# Mutating a minibinder against a Sel1 repeat protein

The target is a Sel1 repeat family protein from Brucellaceae.

Target sequence: MAQFQSFNHNENPAAQDRILLEIGMKYAIGRDCEIDVIEAHKWLNIAAIRGNQKAERMRNQVAATMSKSELAAALRCAREWMTAH

Starting binder: LRRRLRRLKRIRKRLNVKIRPLAKAQAKLVAQRRAIRRAAKAAGGPPSPEDQAEIDRLSGKIGKIVDVLWPLVTRRLDVNIDIEDVEAALAA

Structure prediction before any mutation:
Amino acid sequence: MAQFQSFNHNENPAAQDRILLEIGMKYAIGRDCEIDVIEAHKWLNIAAIRGNQKAERMRNQVAATMSKSELAAALRCAREWMTAH
Amino acid sequence: LRRRLRRLKRIRKRLNVKIRPLAKAQAKLVAQRRAIRRAAKAAGGPPSPEDQAEIDRLSGKIGKIVDVLWPLVTRRLDVNIDIEDVEAALAA
């Protein structure tokens, strides 16, 4: 059972990171979508950069299955997303 | 700490024994479904009723596999974090 509750009427950055992790995991595992390692790596990397340790670990596992060109595409997409948001 | 690390690595090994065949089975089914969808797209229309039925059957199997994989992969991530923490403590 949760021992500490700190809900604000404003958005919780940790909740955003969990959402990004979940999106990345959906693409990595293929839940309700086709597996897409580029999308998986992108979202996991964004969450990892924001400090999510689980996302960092999953990102590295996904990266181990990717070609150099796939990895470059994912890094480019993550950078572009973070610059726009 | 060393006994805990050995236990964590055994847990990870047991998780991988379960995860690897499920991921392989999923990849096979996904490839089969993708081939049917690609052929229908190349023919310019939706899949035939027979092909759509096969897509639905494959999707059901994939969904069941993913339902089992999701908690296993999630638990493995937690175990990997614990292993890293213990390894860092041992290196200090």

Every structure and outcome here is a computed prediction, and none has been measured.

## Trial 1: histidine in place of Arg34, tryptophan in place of Leu69

Q: Binder Arg34 grazes target Glu34, and binder Leu69 grazes target Ile29. Would this variant bind weaker or stronger than the reference (the best design so far, currently the starting binder)?

A: Much weaker, the prediction says. No reliable bound arrangement emerges, so the contacts cannot show which mutation is responsible.

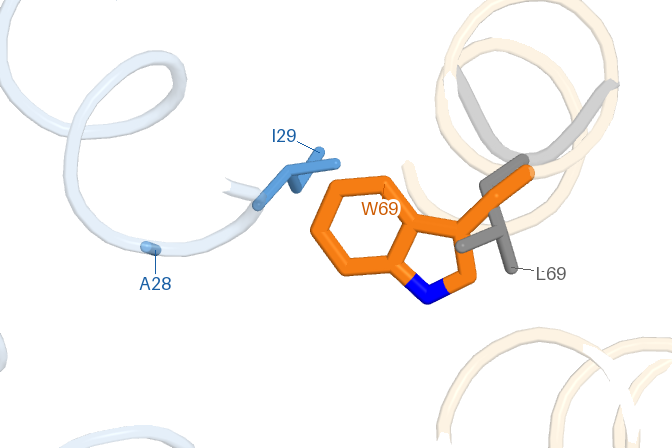
Tryptophan (orange) in place of Leu69 (gray), overlaid on the earlier pose near target Ala28 and Ile29 (blue). The close-ups each come from a single predicted structure, whose polar contacts are dashed; the discussion ignores those that don't recur across predictions.

## Trial 2: glutamate in place of Leu69, glutamine in place of Ile81

Q: Binder Leu69 lies at the edge of target Ile29, while binder Ile81 rests against target Lys54. Is this variant a weaker or stronger partner?

A: Far weaker, as modelled, and its placement is uncertain. Making two hydrophobic positions on the binder's second helix polar may cost useful packing.

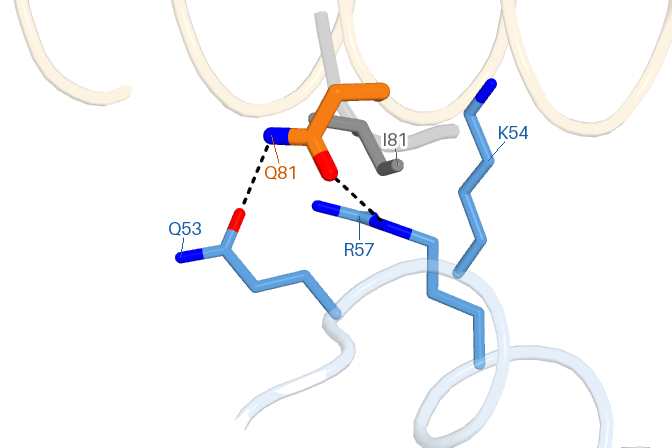
Glutamine in place of Ile81, with target Gln53, Lys54 and Arg57.

## Trial 3: arginine in place of Gln26

Q: Gln26, on the binder's first helix, hydrogen-bonds to the backbone of target Ile29. Should this be considered a gain-of-binding mutation?

A: No, a large loss is predicted, with no dependable pose. Arginine can also donate hydrogen bonds, but this interface may struggle to hold the longer side chain in position.

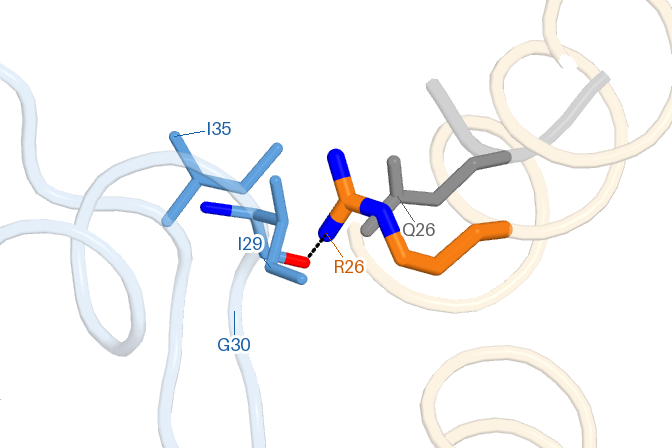
Arginine in place of Gln26, with target Ile29, Gly30 and Ile35.

## Trial 4: tryptophan in place of Asp67, serine in place of Ile81

Q: Binder Asp67 forms a salt bridge with target Arg31, and binder Ile81 leans on target Lys54. Do these mutations weaken the interaction?

A: Yes, the computed interaction weakens sharply, and the pose is unresolved. Losing the charge pair, the hydrophobic bulk or both could explain it.

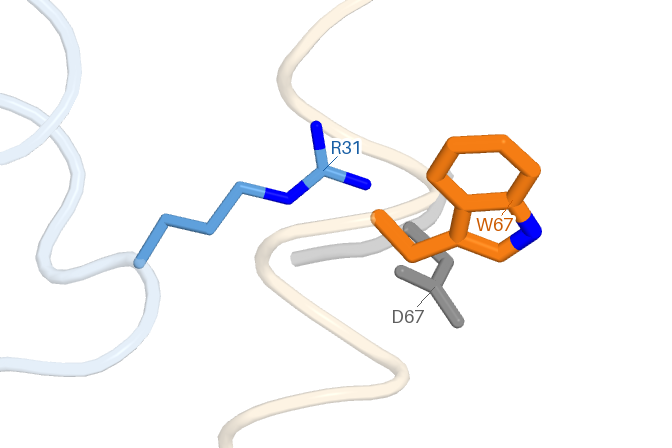
Tryptophan in place of Asp67, overlaid on the earlier pose near target Arg31.

## Trial 5: alanine in place of Ile81

Q: Binder Ile81 lies against Lys54 on a target helix. Will alanine let the binder engage more strongly?

A: No, less strongly, by prediction, and without a trustworthy pose. A methyl group probably cannot cover the hydrocarbon stem of the lysine as isoleucine does.

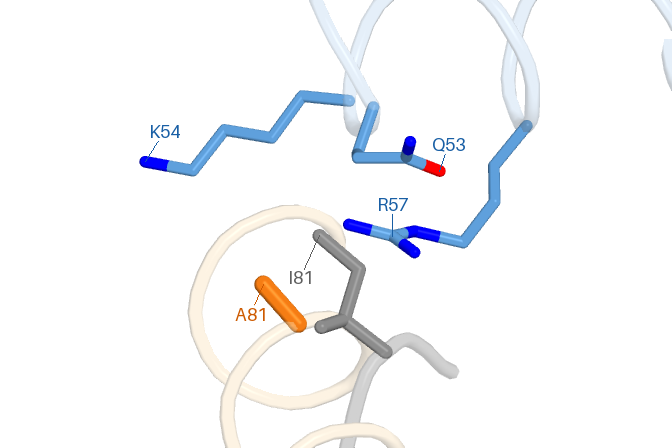
Alanine in place of Ile81, with target Gln53, Lys54 and Arg57.

## Trial 6: leucine in place of Ile81

Q: This mutation exchanges the binder side chain touching target Lys54 for its isomer. Does it improve binding?

A: No, predicted binding is worse, and the placement is again doubtful. Leucine is similarly hydrophobic but branches farther from the backbone, which suggests that shape matters here.

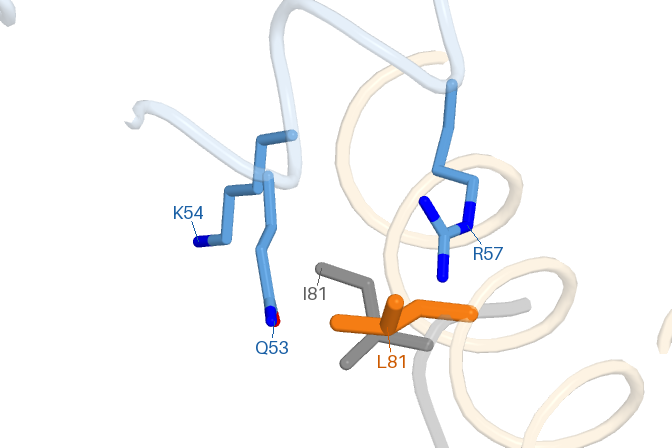
Leucine in place of Ile81, with target Gln53, Lys54 and Arg57.

## Trial 7: glutamate in place of Gln26, leucine in place of Glu84

Q: Binder Gln26 hydrogen-bonds to the backbone of target Ile29, and binder Glu84 lies along target Arg57 in a salt bridge. Would this variant bind weaker or stronger than the reference?

A: Much weaker, by prediction, with no settled pose. Charged glutamate lacks glutamine's hydrogen-bond donor, and leucine cannot form a salt bridge, so either may contribute. The starting binder remains the reference.

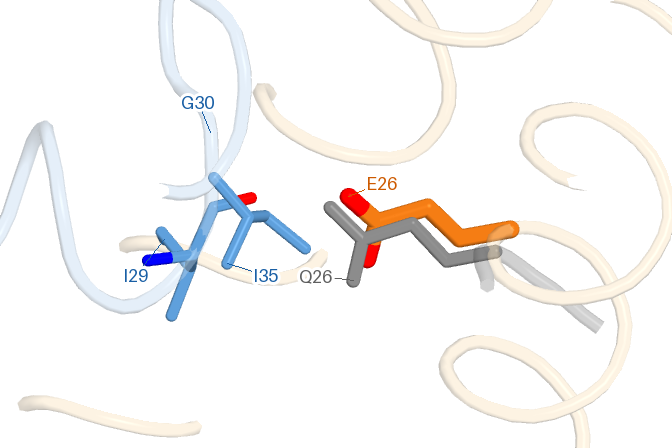
Glutamate in place of Gln26, with target Ile29, Gly30 and Ile35.

## Trial 8: phenylalanine in place of Val30, tyrosine in place of Val73

Q: Val30, on the binder's first helix, has no lasting target contact. Val73, on its second, touches target Ile29 and Met58. Is this variant a weaker or stronger partner?

A: Far stronger, as modelled, and both mutations enter the reference. Binder Phe30 settles against target loop residues Gly30, Glu34 and Ile35. Binder Tyr73 keeps target Ile29 but loses Met58, and binder Asn80 gains a hydrogen bond to target Gln61. The phenyl ring plausibly reaches surface that valine cannot, though neither mutation can be credited alone.

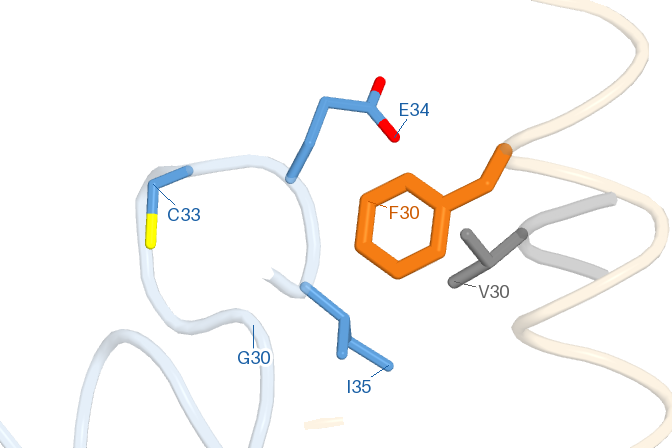
Phenylalanine in place of Val30, with target Gly30, Cys33, Glu34 and Ile35.

## Trial 9: threonine in place of Val66

Q: Val66, on the binder's second helix, sits against target Arg31. Does this count as a gain-of-binding mutation?

A: No, it is predicted to lose binding. Threonine touches the same arginine, so the contacts do not explain the loss. Partly burying a hydroxyl may carry a cost.

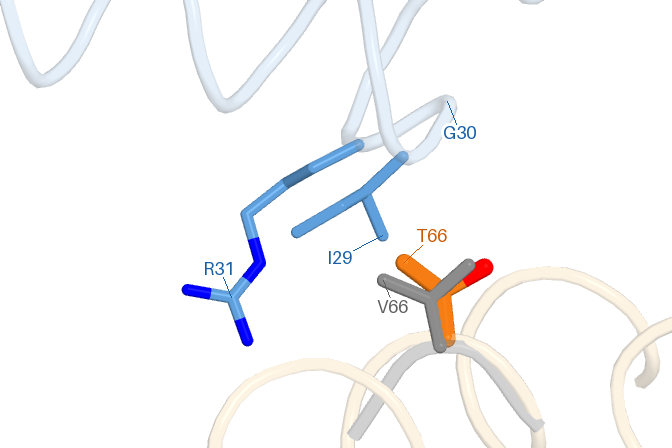
Threonine in place of Val66, with target Ile29, Gly30 and Arg31.

## Trial 10: lysine in place of Phe30, aspartate in place of Ile81

Q: Binder Phe30 covers target Gly30, Glu34 and Ile35, and binder Ile81 now rests on target Arg57. Do these mutations weaken the interaction?

A: Yes, greatly, in the prediction, and the binder docks differently. Its Lys30 touches target His85 and hydrogen-bonds to the target backbone at Met82 and His85. Its Asp81 forms a salt bridge with target Arg59 and a hydrogen bond with target Asn60, but lies near the target's like-charged Glu56. Charges at these packing positions probably disfavor the original site.

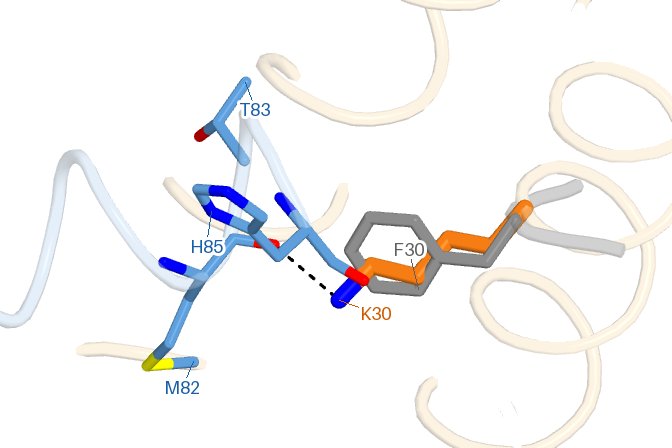
Lysine in place of Phe30, with the old binder overlaid on the new pose near target Met82, Thr83 and His85.

## Trial 11: phenylalanine in place of Leu77

Q: Leu77, on the binder's second helix, contacts target Lys54 and Met58. Will phenylalanine let the binder engage more strongly?

A: Yes, more strongly, by prediction, and the mutation joins the reference. Binder Phe77 leaves target Lys54, nestles against target Met58, Gln61 and Val62, and makes a backbone hydrogen bond with that glutamine. The larger ring seems to fit this partly hydrophobic helical patch better.

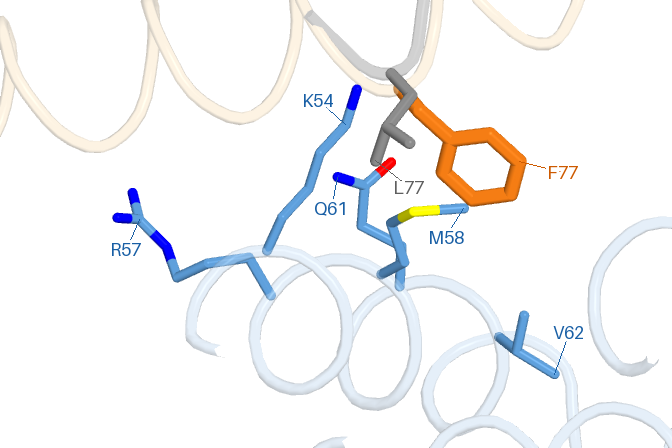
Phenylalanine in place of Leu77, with target Lys54, Arg57, Met58, Gln61 and Val62.

## Trial 12: tyrosine in place of Arg33, glutamate in place of Asp85

Q: Salt bridges join binder Arg33 to target Glu34 and binder Asp85 to target Arg57. Do these mutations improve binding?

A: No, computed binding is worse. Binder Tyr33 finds no stable partner, while binder Glu85 keeps the bridge and lies against target Arg57. Binder Phe30 trades target Ile35 for Cys33, and binder Arg34 gains packing against target Glu34. Target Arg57 loses its backbone hydrogen bond with binder Ile81 and its bridge to binder Glu84. The lost polar links may outweigh the added packing.

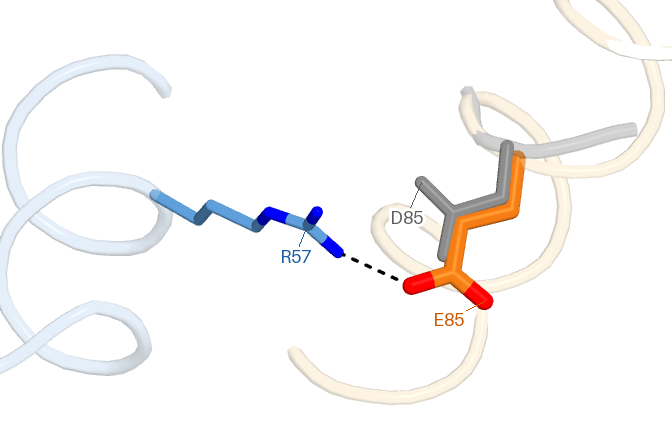
Glutamate in place of Asp85, with target Arg57.

## Trial 13: tyrosine in place of Phe30, threonine in place of Phe77

Q: Binder Phe30 meets target Gly30, Glu34 and Ile35, and binder Phe77 meets target Met58, Gln61 and Val62. Would this variant bind weaker or stronger than the reference?

A: Much weaker binding is expected, and no clear pose emerges. The first site may not accept a hydroxyl, or the second may need more bulk. This trial cannot separate the two.

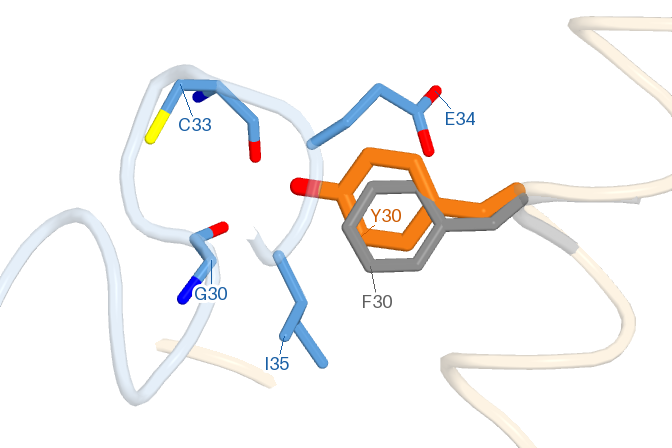
Tyrosine in place of Phe30, overlaid on the earlier pose near target Gly30, Cys33, Glu34 and Ile35.

## Trial 14: lysine in place of Ile81

Q: Binder Ile81 meets target Arg57 through packing and a backbone hydrogen bond. Is the lysine variant a weaker or stronger partner?

A: Weaker, as modelled. Lysine still touches the arginine, bringing positive charges together. Binder Phe77 loses target Val62, and binder Asp78 loses its salt bridge to target Lys54. Repulsion may be nudging the helix aside.

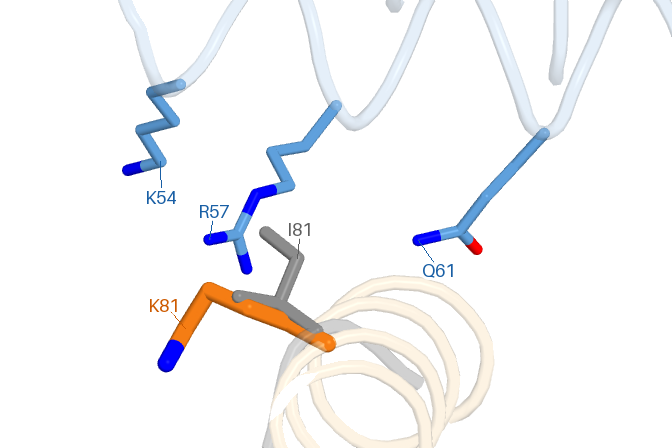
Lysine in place of Ile81, with target Lys54, Arg57 and Gln61.

## Trial 15: arginine in place of Gln26, asparagine in place of Asp82

Q: Binder Gln26 still hydrogen-bonds to the backbone of target Ile29, while binder Asp82 has no consistent target contact. Should this be considered a gain-of-binding variant?

A: No, the predicted effect is about neutral, and the reference stands. Binder Arg26 keeps the hydrogen bond and also touches target Ile35. The contrast with trial 3 suggests that the remodelled interface accommodates arginine, although the second mutation could play a part.

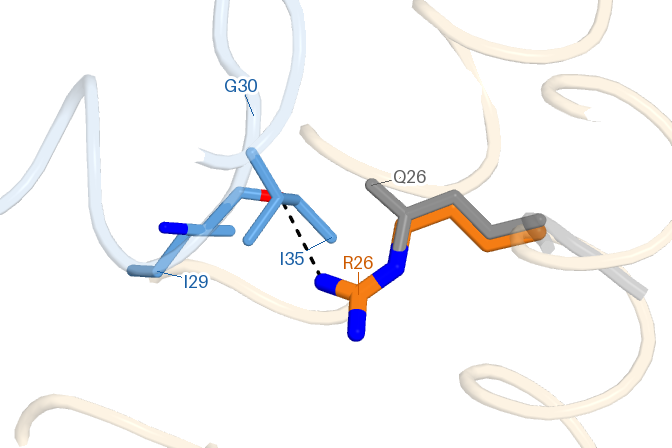
Arginine in place of Gln26, with target Ile29, Gly30 and Ile35.

## Trial 16: isoleucine in place of Gln26

Q: The amide of binder Gln26 reaches the target backbone at Ile29. Does isoleucine weaken the interaction?

A: Yes, the computed interaction is far weaker, and the pose is uncertain. Isoleucine's side chain cannot donate a hydrogen bond, which is the likely cause.

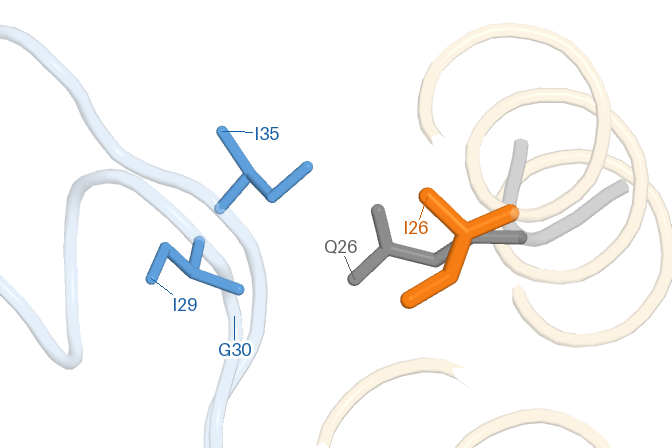
Isoleucine in place of Gln26, with target Ile29, Gly30 and Ile35.

## Trial 17: glutamate in place of Phe30, glutamine in place of Glu84

Q: Binder Phe30 lies over target Gly30, Glu34 and Ile35, and binder Glu84 pairs with target Arg57. Will these mutations let the binder engage more strongly?

A: No, far less strongly, by prediction. Binder Glu30 only skims the target loop, and binder Gln84 makes a hydrogen bond instead of the salt bridge. Lost packing, an acid near target Glu34 and the missing charge pair could all contribute.

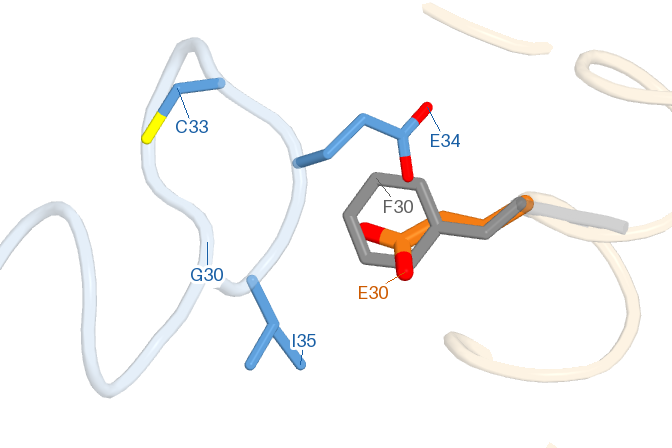
Glutamate in place of Phe30, with target Gly30, Cys33, Glu34 and Ile35.

## Trial 18: arginine in place of Gln26

Q: Binder Gln26, bonded to the backbone of target Ile29, is now mutated alone. Does arginine improve binding?

A: No, it is predicted to be roughly neutral and is not kept. Binder Arg26 preserves the bond and touches target Ile35, and binder Arg37 gains a salt bridge to target Glu34. Added contacts need not bring a net gain. The tolerance absent in trial 3 probably comes from the aromatic mutations adopted since.

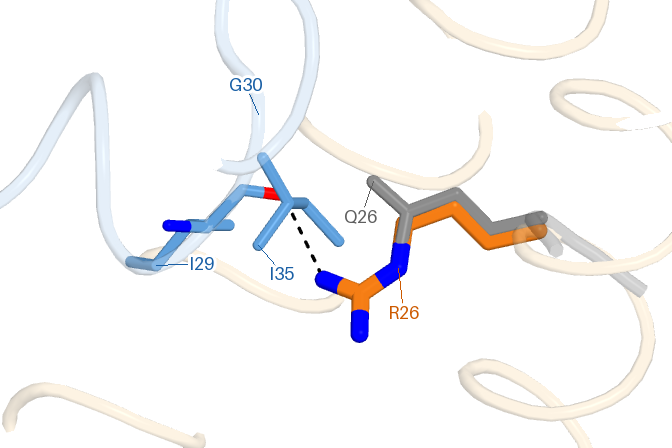
Arginine in place of Gln26, with target Ile29, Gly30 and Ile35.

## What this target wants from a binder

The best design comes from trial 11 and is predicted to bind far better than the start, with a confidently modelled interface. It carries phenylalanine in place of Val30, tyrosine in place of Val73 and phenylalanine in place of Leu77.

Final binder: LRRRLRRLKRIRKRLNVKIRPLAKAQAKLFAQRRAIRRAAKAAGGPPSPEDQAEIDRLSGKIGKIVDVLWPLYTRRFDVNIDIEDVEAALAA

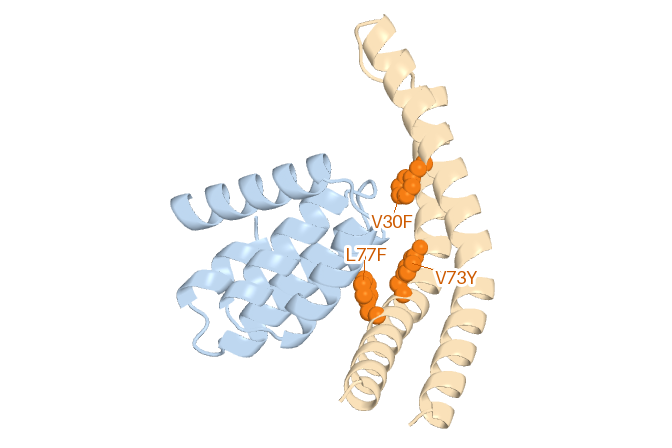
The final complex, with the target pale blue, the binder pale orange and the mutated side chains as orange spheres.

The predictions favor aromatic packing, with binder Phe30 on the target loop and Tyr73 on target Ile29 (adopted together), and binder Phe77 on target Met58, Gln61 and Val62. Binder Trp70, never mutated, covers target Met25, Lys26, Ile29 and Arg31. They also favor a hydrogen-bond donor at binder position 26, and the binder's branched, nonpolar Val66 and Ile81 against target Arg31 and Arg57.

Complementary charges surround this packing, though none is tested alone. Binder Arg33 and Arg34 pair with target Glu34, binder Asp67 with target Arg31, binder Asp78 with target Lys54, and binder Glu84 and Asp85 with target Arg57.

On the binder, the predictions disfavor losing the donor at 26, threonine at 66 and every tried replacement of Ile81. Evidence from paired mutations also argues against charge at 30, a small polar residue at 77 and giving up salt bridges.